Researcher: The target is PurS, a phosphoribosylformylglycinamidine synthase subunit from Synergistales: MRYRASLLIYLKEGVLDIQGRTILRSLHDLGYGEVQDVRVGKYLRITLEAADESAARRQAEAMCSDLLVNDLIEEYSLVVEEEGK

The starting design is a 92-residue minibinder: PTLRERIRERLLEAREHAPEEFKGSIDQFAEAVTDPEMGVTLEEIKLGVAAGIKQHKKYLALLERSGGDPDEIEATKEFIRLFEELLAELNQ

The two are predicted to dock like this:
Amino acid sequence: MRYRASLLIYLKEGVLDIQGRTILRSLHDLGYGEVQDVRVGKYLRITLEAADESAARRQAEAMCSDLLVNDLIEEYSLVVEEEGK
Amino acid sequence: PTLRERIRERLLEAREHAPEEFKGSIDQFAEAVTDPEMGVTLEEIKLGVAAGIKQHKKYLALLERSGGDPDEIEATKEFIRLFEELLAELNQ
């Protein structure tokens, strides 16, 4: 069956977010002085074949560990659902 | 050259061995290291270098497991070596 893994990857608290700091500075330069913080993350939508939802989730979590997530500096949330139907 | 400028040069040297999809973040890191308005601390630099090592070690393991391009494998090893050398120097 085909599954969609929706993966949000974001920096841990206190980790330097270079893109976030750059965006914040740009927003201040444009007059949005009320903005106090900007944090940037990644959204991945992965389509995969698996026998069931539990198998799809295990495979998606393995991909996070093997490649997609650097657990020194990042956390993630993962939603797995059957695609279509 | 200042310590920050030497770190930037070391990051950019290693960058030449990185996969194309990783080069942009290394460039941003190198620029941030020498930008006083970014307020990057040495501890943040050390963690960033360590994170880069971990990222490329994962990539290397995948290349070796999948029988990837030998030139890319060697380049990834060189990147890791350069970052590990830099981290060791920063921890002195």

Where do they meet?

Modeller: Binder helix 2, helix 3 and the loop between them cover two target stretches, Leu16 to Arg25 and Ser65 to Ile73, which mix hydrophobic and charged residues. Nothing here has been made or tested; structures and binding effects are all predictions.

Researcher: Each step edits the best design so far. Binder Ala32, in helix 2, rests against target Ile18. Does A32P improve recognition?

Modeller: No, predicted recognition worsens. Proline still touches Ile18, but lacks a backbone NH and probably strains the helix.

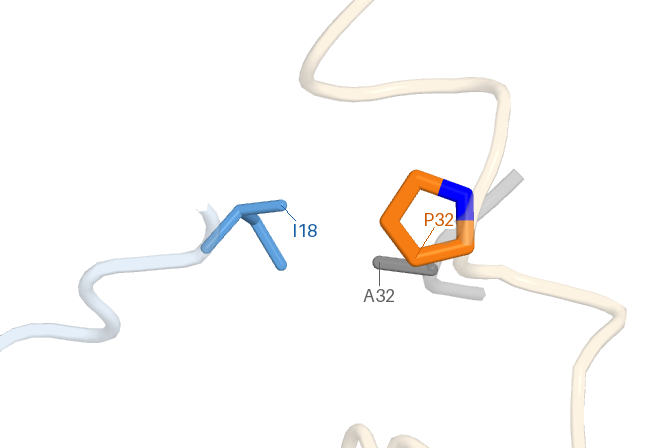
A32P beside target Ile18, with the old side chain gray, the new one orange and target residues blue. In every panel, a dashed line is a polar contact in that particular model; some don't hold up in repeat predictions, and the text doesn't count them.

Researcher: Binder Ala51, in helix 3, contacts target Ile73 and hydrogen-bonds through its backbone to target Asn70. Would A51P mature affinity?

Modeller: No, predicted affinity erodes sharply, and no reliable binding pose emerges. Proline likely distorts the helix where it approaches the target closely.

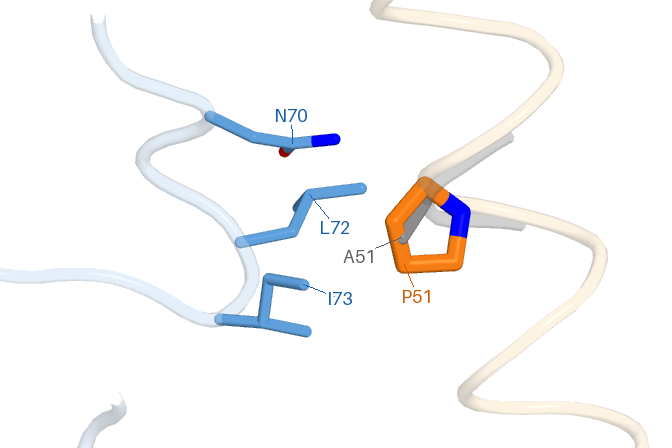
A51P with target Asn70, Leu72 and Ile73.

Researcher: Val40, in the binder's loop, leans on target Leu16. How does V40T change affinity?

Modeller: It is predicted to stay level. Similarly shaped threonine keeps that contact, though binder Met38 loses target Ile18. Valine stays.

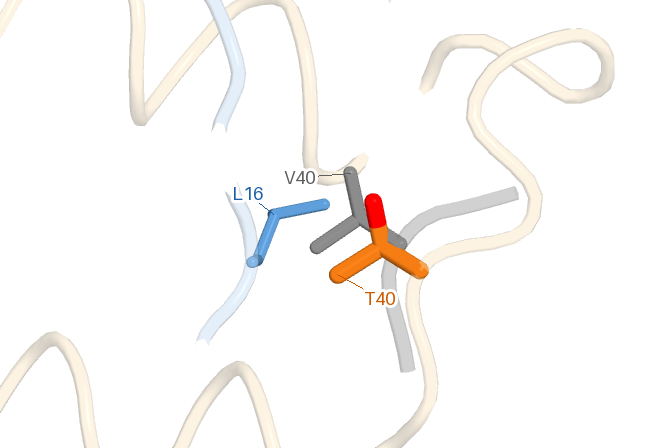
V40T beside target Leu16.

Researcher: Back to binder Ala32, against target Ile18. Should A32K go into affinity maturation?

Modeller: No, it badly undermines modelled binding. Lysine reaches Ile18 but puts positive charge near target Arg25, probably causing repulsion.

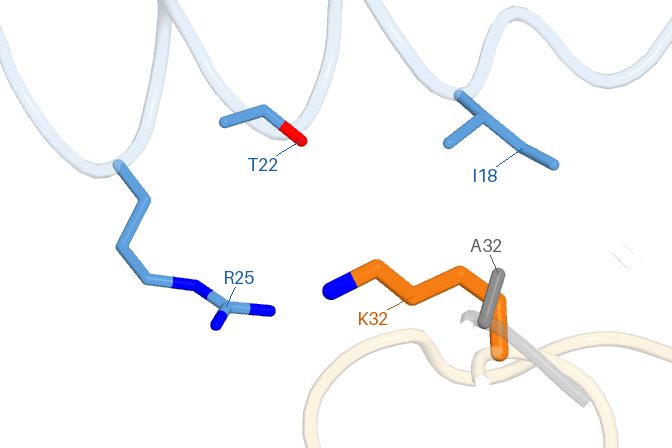
A32K with target Ile18, Thr22 and Arg25.

Researcher: Binder Gln28, in helix 2, grazes target Ile18 and Gln19. Is Q28E deleterious?

Modeller: No, it is predicted to help, and is carried forward. Glutamate makes the same faint contacts, so they don't explain the gain.

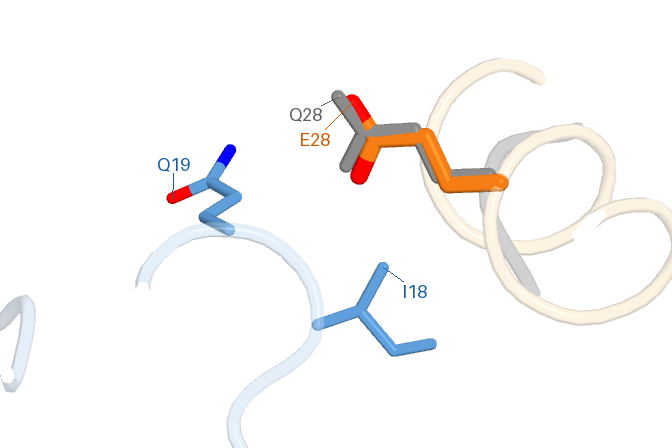
Q28E near target Ile18 and Gln19.

Researcher: Binder Glu21, in helix 2, has no lasting target contact, and Gln55, in helix 3, brushes target Asn70. Do E21M and Q55M weaken or strengthen the grip?

Modeller: They strengthen the predicted grip, and both are kept. Met55 settles against target Leu67, Met21 has no stable partner, and binder Glu28 gains a hydrogen bond to target Gln19. Covering the hydrophobic leucine may help, but neither edit can be credited alone.

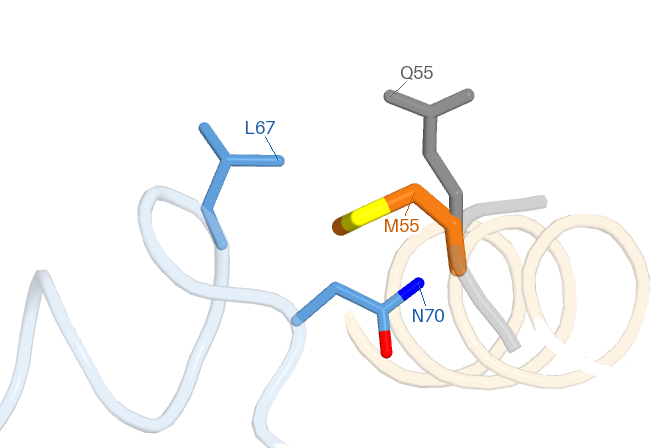
Q55M with target Leu67 and Asn70.

Researcher: Binder Glu28 now has that bond to target Gln19. Does E28R improve recognition?

Modeller: No, computed recognition is unaffected. Arginine lies against Gln19 instead, suggesting negative charge is not essential here. Glutamate stays.

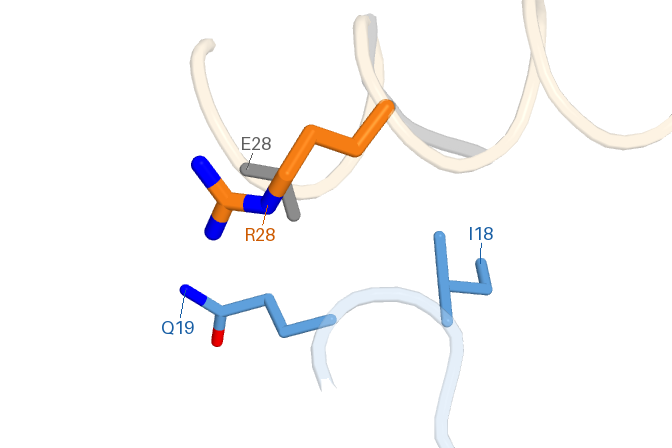
E28R near target Ile18 and Gln19.

Researcher: Binder Lys54, in helix 3, forms a salt bridge with target Asp71. Would K54H mature affinity?

Modeller: Yes, predicted affinity rises, and histidine is kept. It hydrogen-bonds to Asp71 and contacts target Leu72, while binder Lys58 takes up the salt bridge. Binder Met21 and Tyr59 replace Leu62 against target Leu67. The gain may reflect this wider rearrangement.

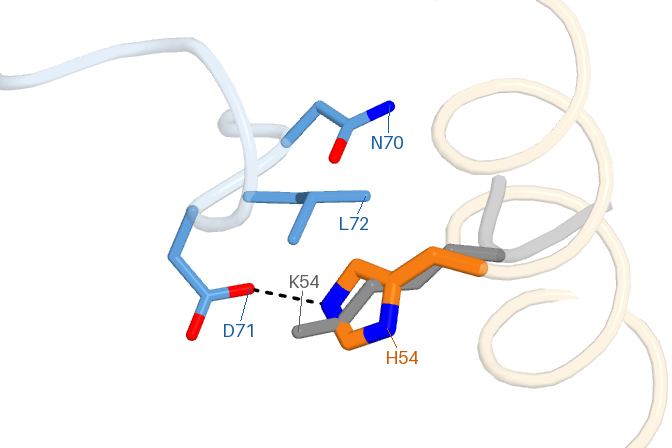
K54H with target Asn70, Asp71 and Leu72.

Researcher: Binder Met21 now touches target Leu67, and His54 holds target Asp71 and Leu72. How do M21F and H54I change affinity?

Modeller: They are expected to lower it greatly. Phe21 finds no steady contact, and binder Leu62 displaces Tyr59 at Leu67. Ile54 meets target Asn70 and Leu72 but cannot hydrogen-bond to Asp71. Either edit could be responsible.

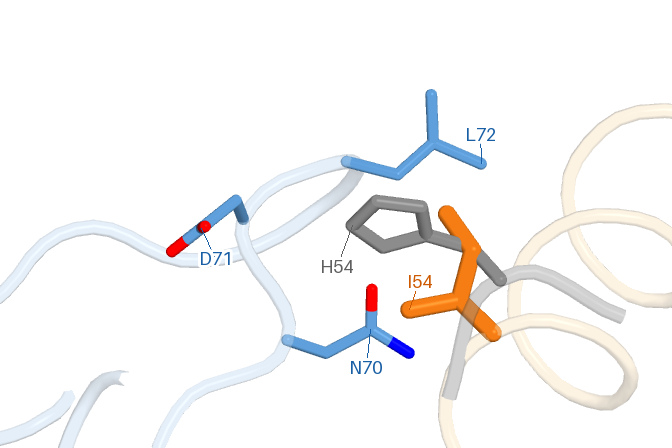
H54I with target Asn70, Asp71 and Leu72.

Researcher: Binder Phe22, in helix 2, skims target Leu67, and loop residue Glu37 forms a salt bridge with target Arg25. Should F22W and E37Q go in?

Modeller: They are optional, with predicted binding unaffected, and are not kept. Trp22 gains Leu67 as binder Met21 loses it, and Gln37 hydrogen-bonds to Arg25. These may be even trades.

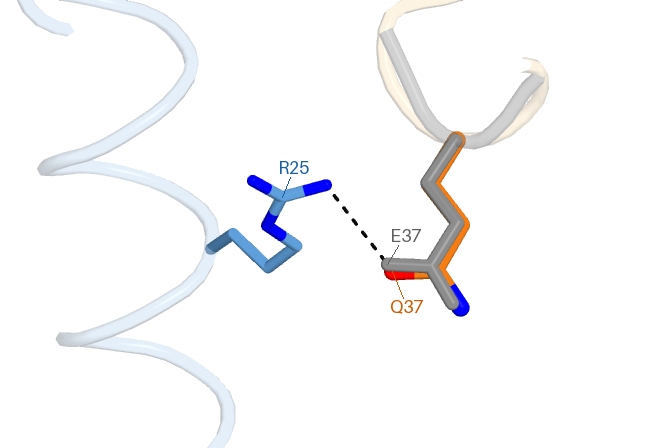
E37Q beside target Arg25.

Researcher: Gly39, in the binder's loop, makes a backbone hydrogen bond to target Arg21. Is G39E deleterious?

Modeller: No, it is predicted to be neutral. The bond survives, plausibly because it needs no side chain, and binder Glu28 gains contact with target Ile18. Glycine stays.

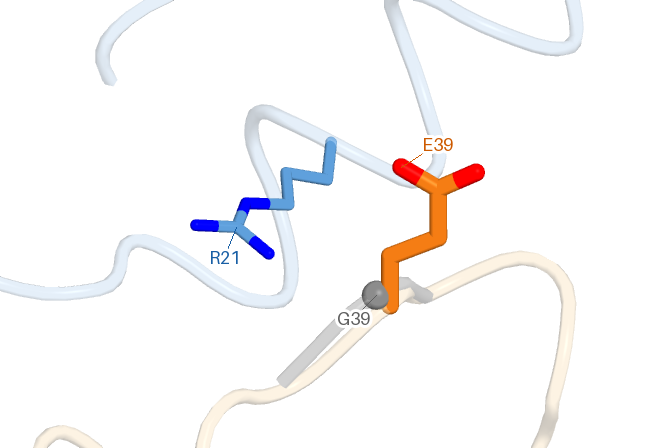
G39E beside target Arg21.

Researcher: Binder Ala32 meets target Ile18, and Ala51 meets target Asn70 and Ile73. Do A32Q and A51L weaken or strengthen the grip?

Modeller: They weaken the predicted grip severely, leaving no trustworthy pose. Larger side chains probably crowd one or both sites.

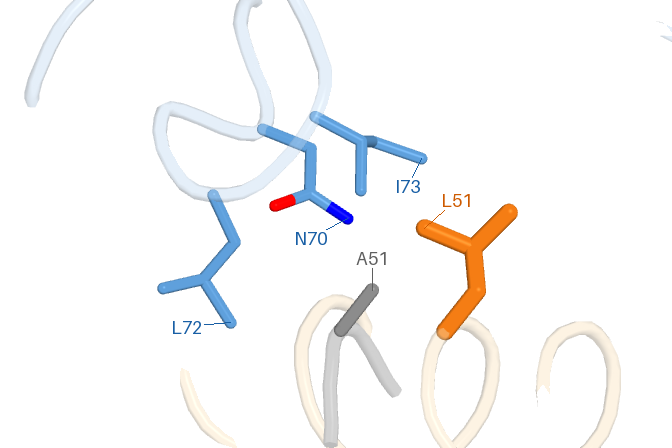
A51L with target Asn70, Leu72 and Ile73.

Researcher: Binder Glu37 pairs with target Arg25. Does E37Q alone improve recognition?

Modeller: No, modelled recognition is unchanged. Glutamine rests against Arg25 without the salt bridge, which apparently adds little. Glutamate stays.

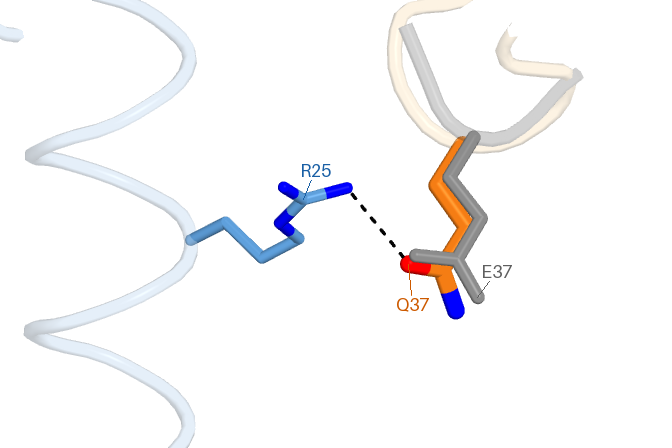
E37Q beside target Arg25.

Researcher: Binder Met55 lies against target Leu67 and Asn70. Would M55P mature affinity?

Modeller: No, predicted affinity falls steeply. Proline only brushes Asn70, binder Tyr59 leaves Leu67, and binder Lys58 and Arg65 lose their salt bridges to target Asp71 and Asp66. Such widespread losses suggest a disturbed helix 3.

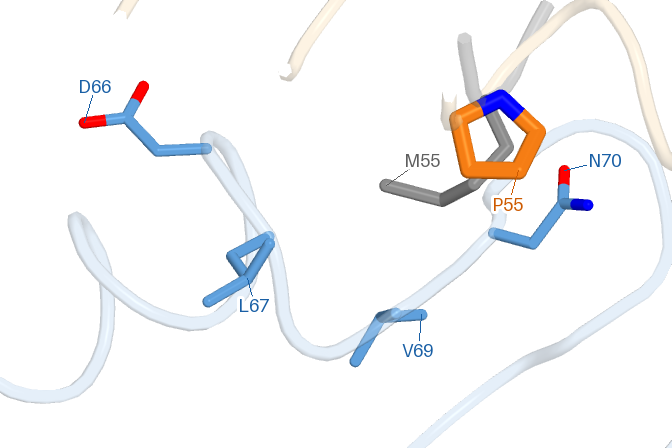
M55P with target Asp66, Leu67, Val69 and Asn70.

Researcher: Binder Glu44, in helix 3, touches target Leu16 and pairs with target Arg21, while His54 holds target Asp71 and Leu72. How do E44D and H54K change affinity?

Modeller: Predicted affinity hardly moves, and neither is kept. The shorter Asp44 retains Leu16 but loses its salt bridge. Lys54 reclaims Asp71 from binder Lys58, and binder Leu62 replaces Met21 and Tyr59 at target Leu67. Given histidine's earlier gain, the contacts don't explain this tie.

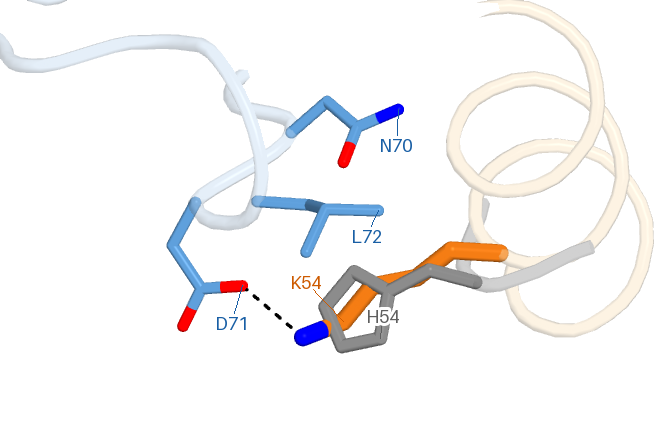
H54K with target Asn70, Asp71 and Leu72.

Researcher: Binder Ala50 just reaches target Leu72, and Ala51 sits against target Asn70 and Ile73. Should A50S and A51T go in?

Modeller: No, modelled binding suffers heavily, with no dependable pose. Both residues favor helices less than alanine, and branched threonine may not fit. Every replacement of Ala51 has fared badly, though only proline comes alone.

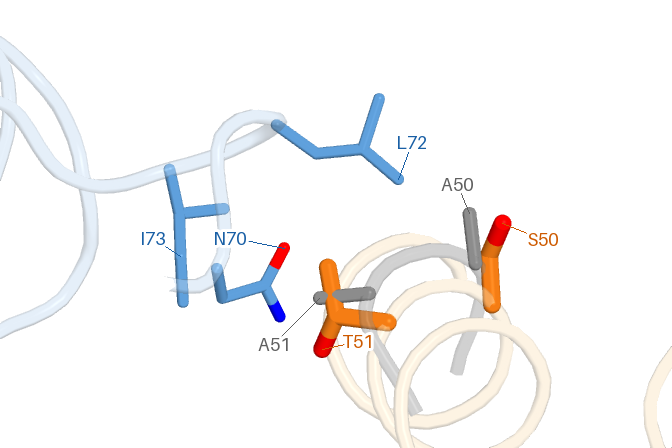
A50S and A51T with target Asn70, Leu72 and Ile73.

Researcher: Binder Glu44 contacts target Leu16 and Arg21. Binder Lys58 hydrogen-bonds to the backbone of target Ser65 and Val69, touches Asp66 and pairs with Asp71. Are E44M and K58Y deleterious?

Modeller: Yes, strongly so in the predictions. Met44 touches both partners without a salt bridge, Tyr58 only skims the target, and binder Met21, Met55 and Tyr59 all leave target Leu67. I suspect the loss of lysine's polar network, since Glu44's bridge proved dispensable earlier, but neither edit is isolated.

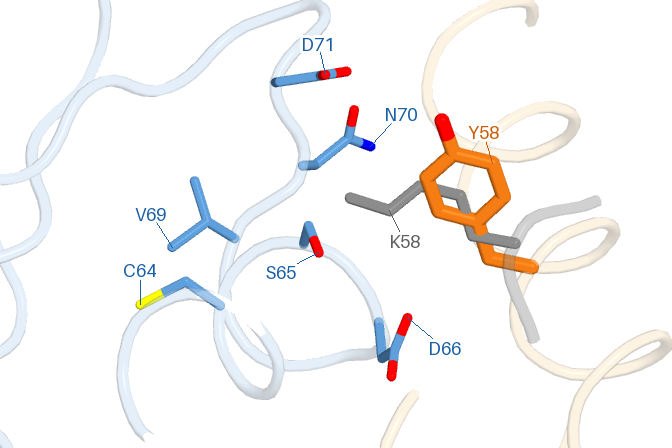
K58Y with target Ser65, Asp66, Val69 and Asp71.

Researcher: Met38, in the binder's loop, covers target Ile18 and Arg21, with a backbone hydrogen bond to Arg21. Does M38Q weaken or strengthen the grip?

Modeller: Neither, as computed. Glutamine keeps the backbone bond and adds one to target Thr22, while binder Glu28 picks up Ile18, perhaps offsetting the lost packing. Methionine stays.

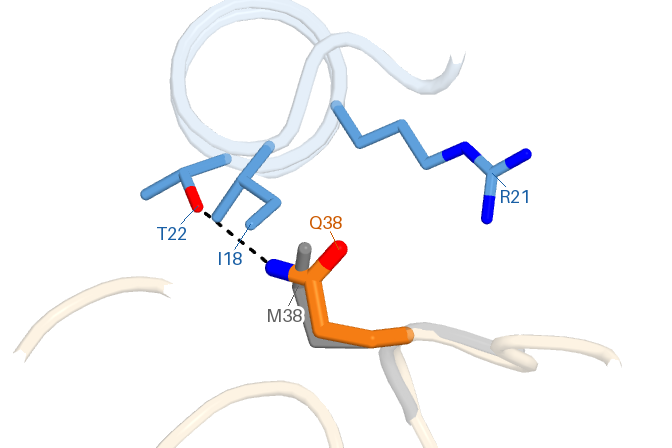
M38Q with target Ile18, Arg21 and Thr22.

Researcher: Binder Glu37 still has its salt bridge to target Arg25. Does E37L improve recognition?

Modeller: No, predicted recognition holds steady, and the edit is not kept. Leucine lies against Arg25, again suggesting that contact there suffices without charge.

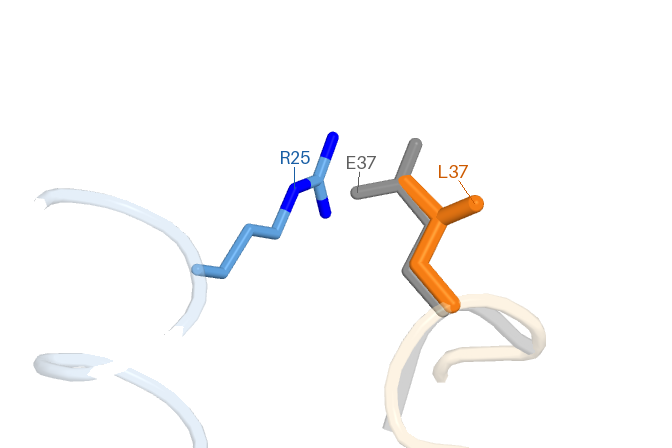
E37L beside target Arg25.

Researcher: Which design is best overall?

Modeller: The one with E21M, Q28E, K54H and Q55M. It is predicted to bind far better than the start, with a confidently modelled interface: PTLRERIRERLLEAREHAPEMFKGSIDEFAEAVTDPEMGVTLEEIKLGVAAGIHMHKKYLALLERSGGDPDEIEATKEFIRLFEELLAELNQ

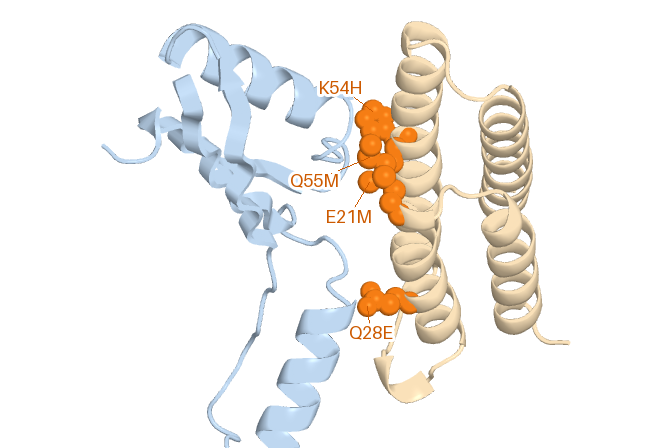
The final complex, with the target pale blue, the binder pale orange and side chains that differ from the start as orange spheres.

Researcher: What does this target want from a binder?

Modeller: The predictions favor small alanines at binder positions 32 and 51, against target Ile18 and Ile73, and hydrophobic cover for target Leu67 from Met21, Met55 and Tyr59. They favor Lys58 for the target's backbone and Asp71, with His54 beside Asp71 and Leu72, although lysine at 54 ties when paired with Asp44. The binder's loop holds target Arg21 through its backbone, and positions 28 and 37 to 40 tolerate the replacements tried.

They disfavor proline in the contacting helices and lysine at 32, near target Arg25. On the less certain evidence of paired edits, also avoid enlarging Ala51, replacing Lys58, or combining Phe21 with Ile54.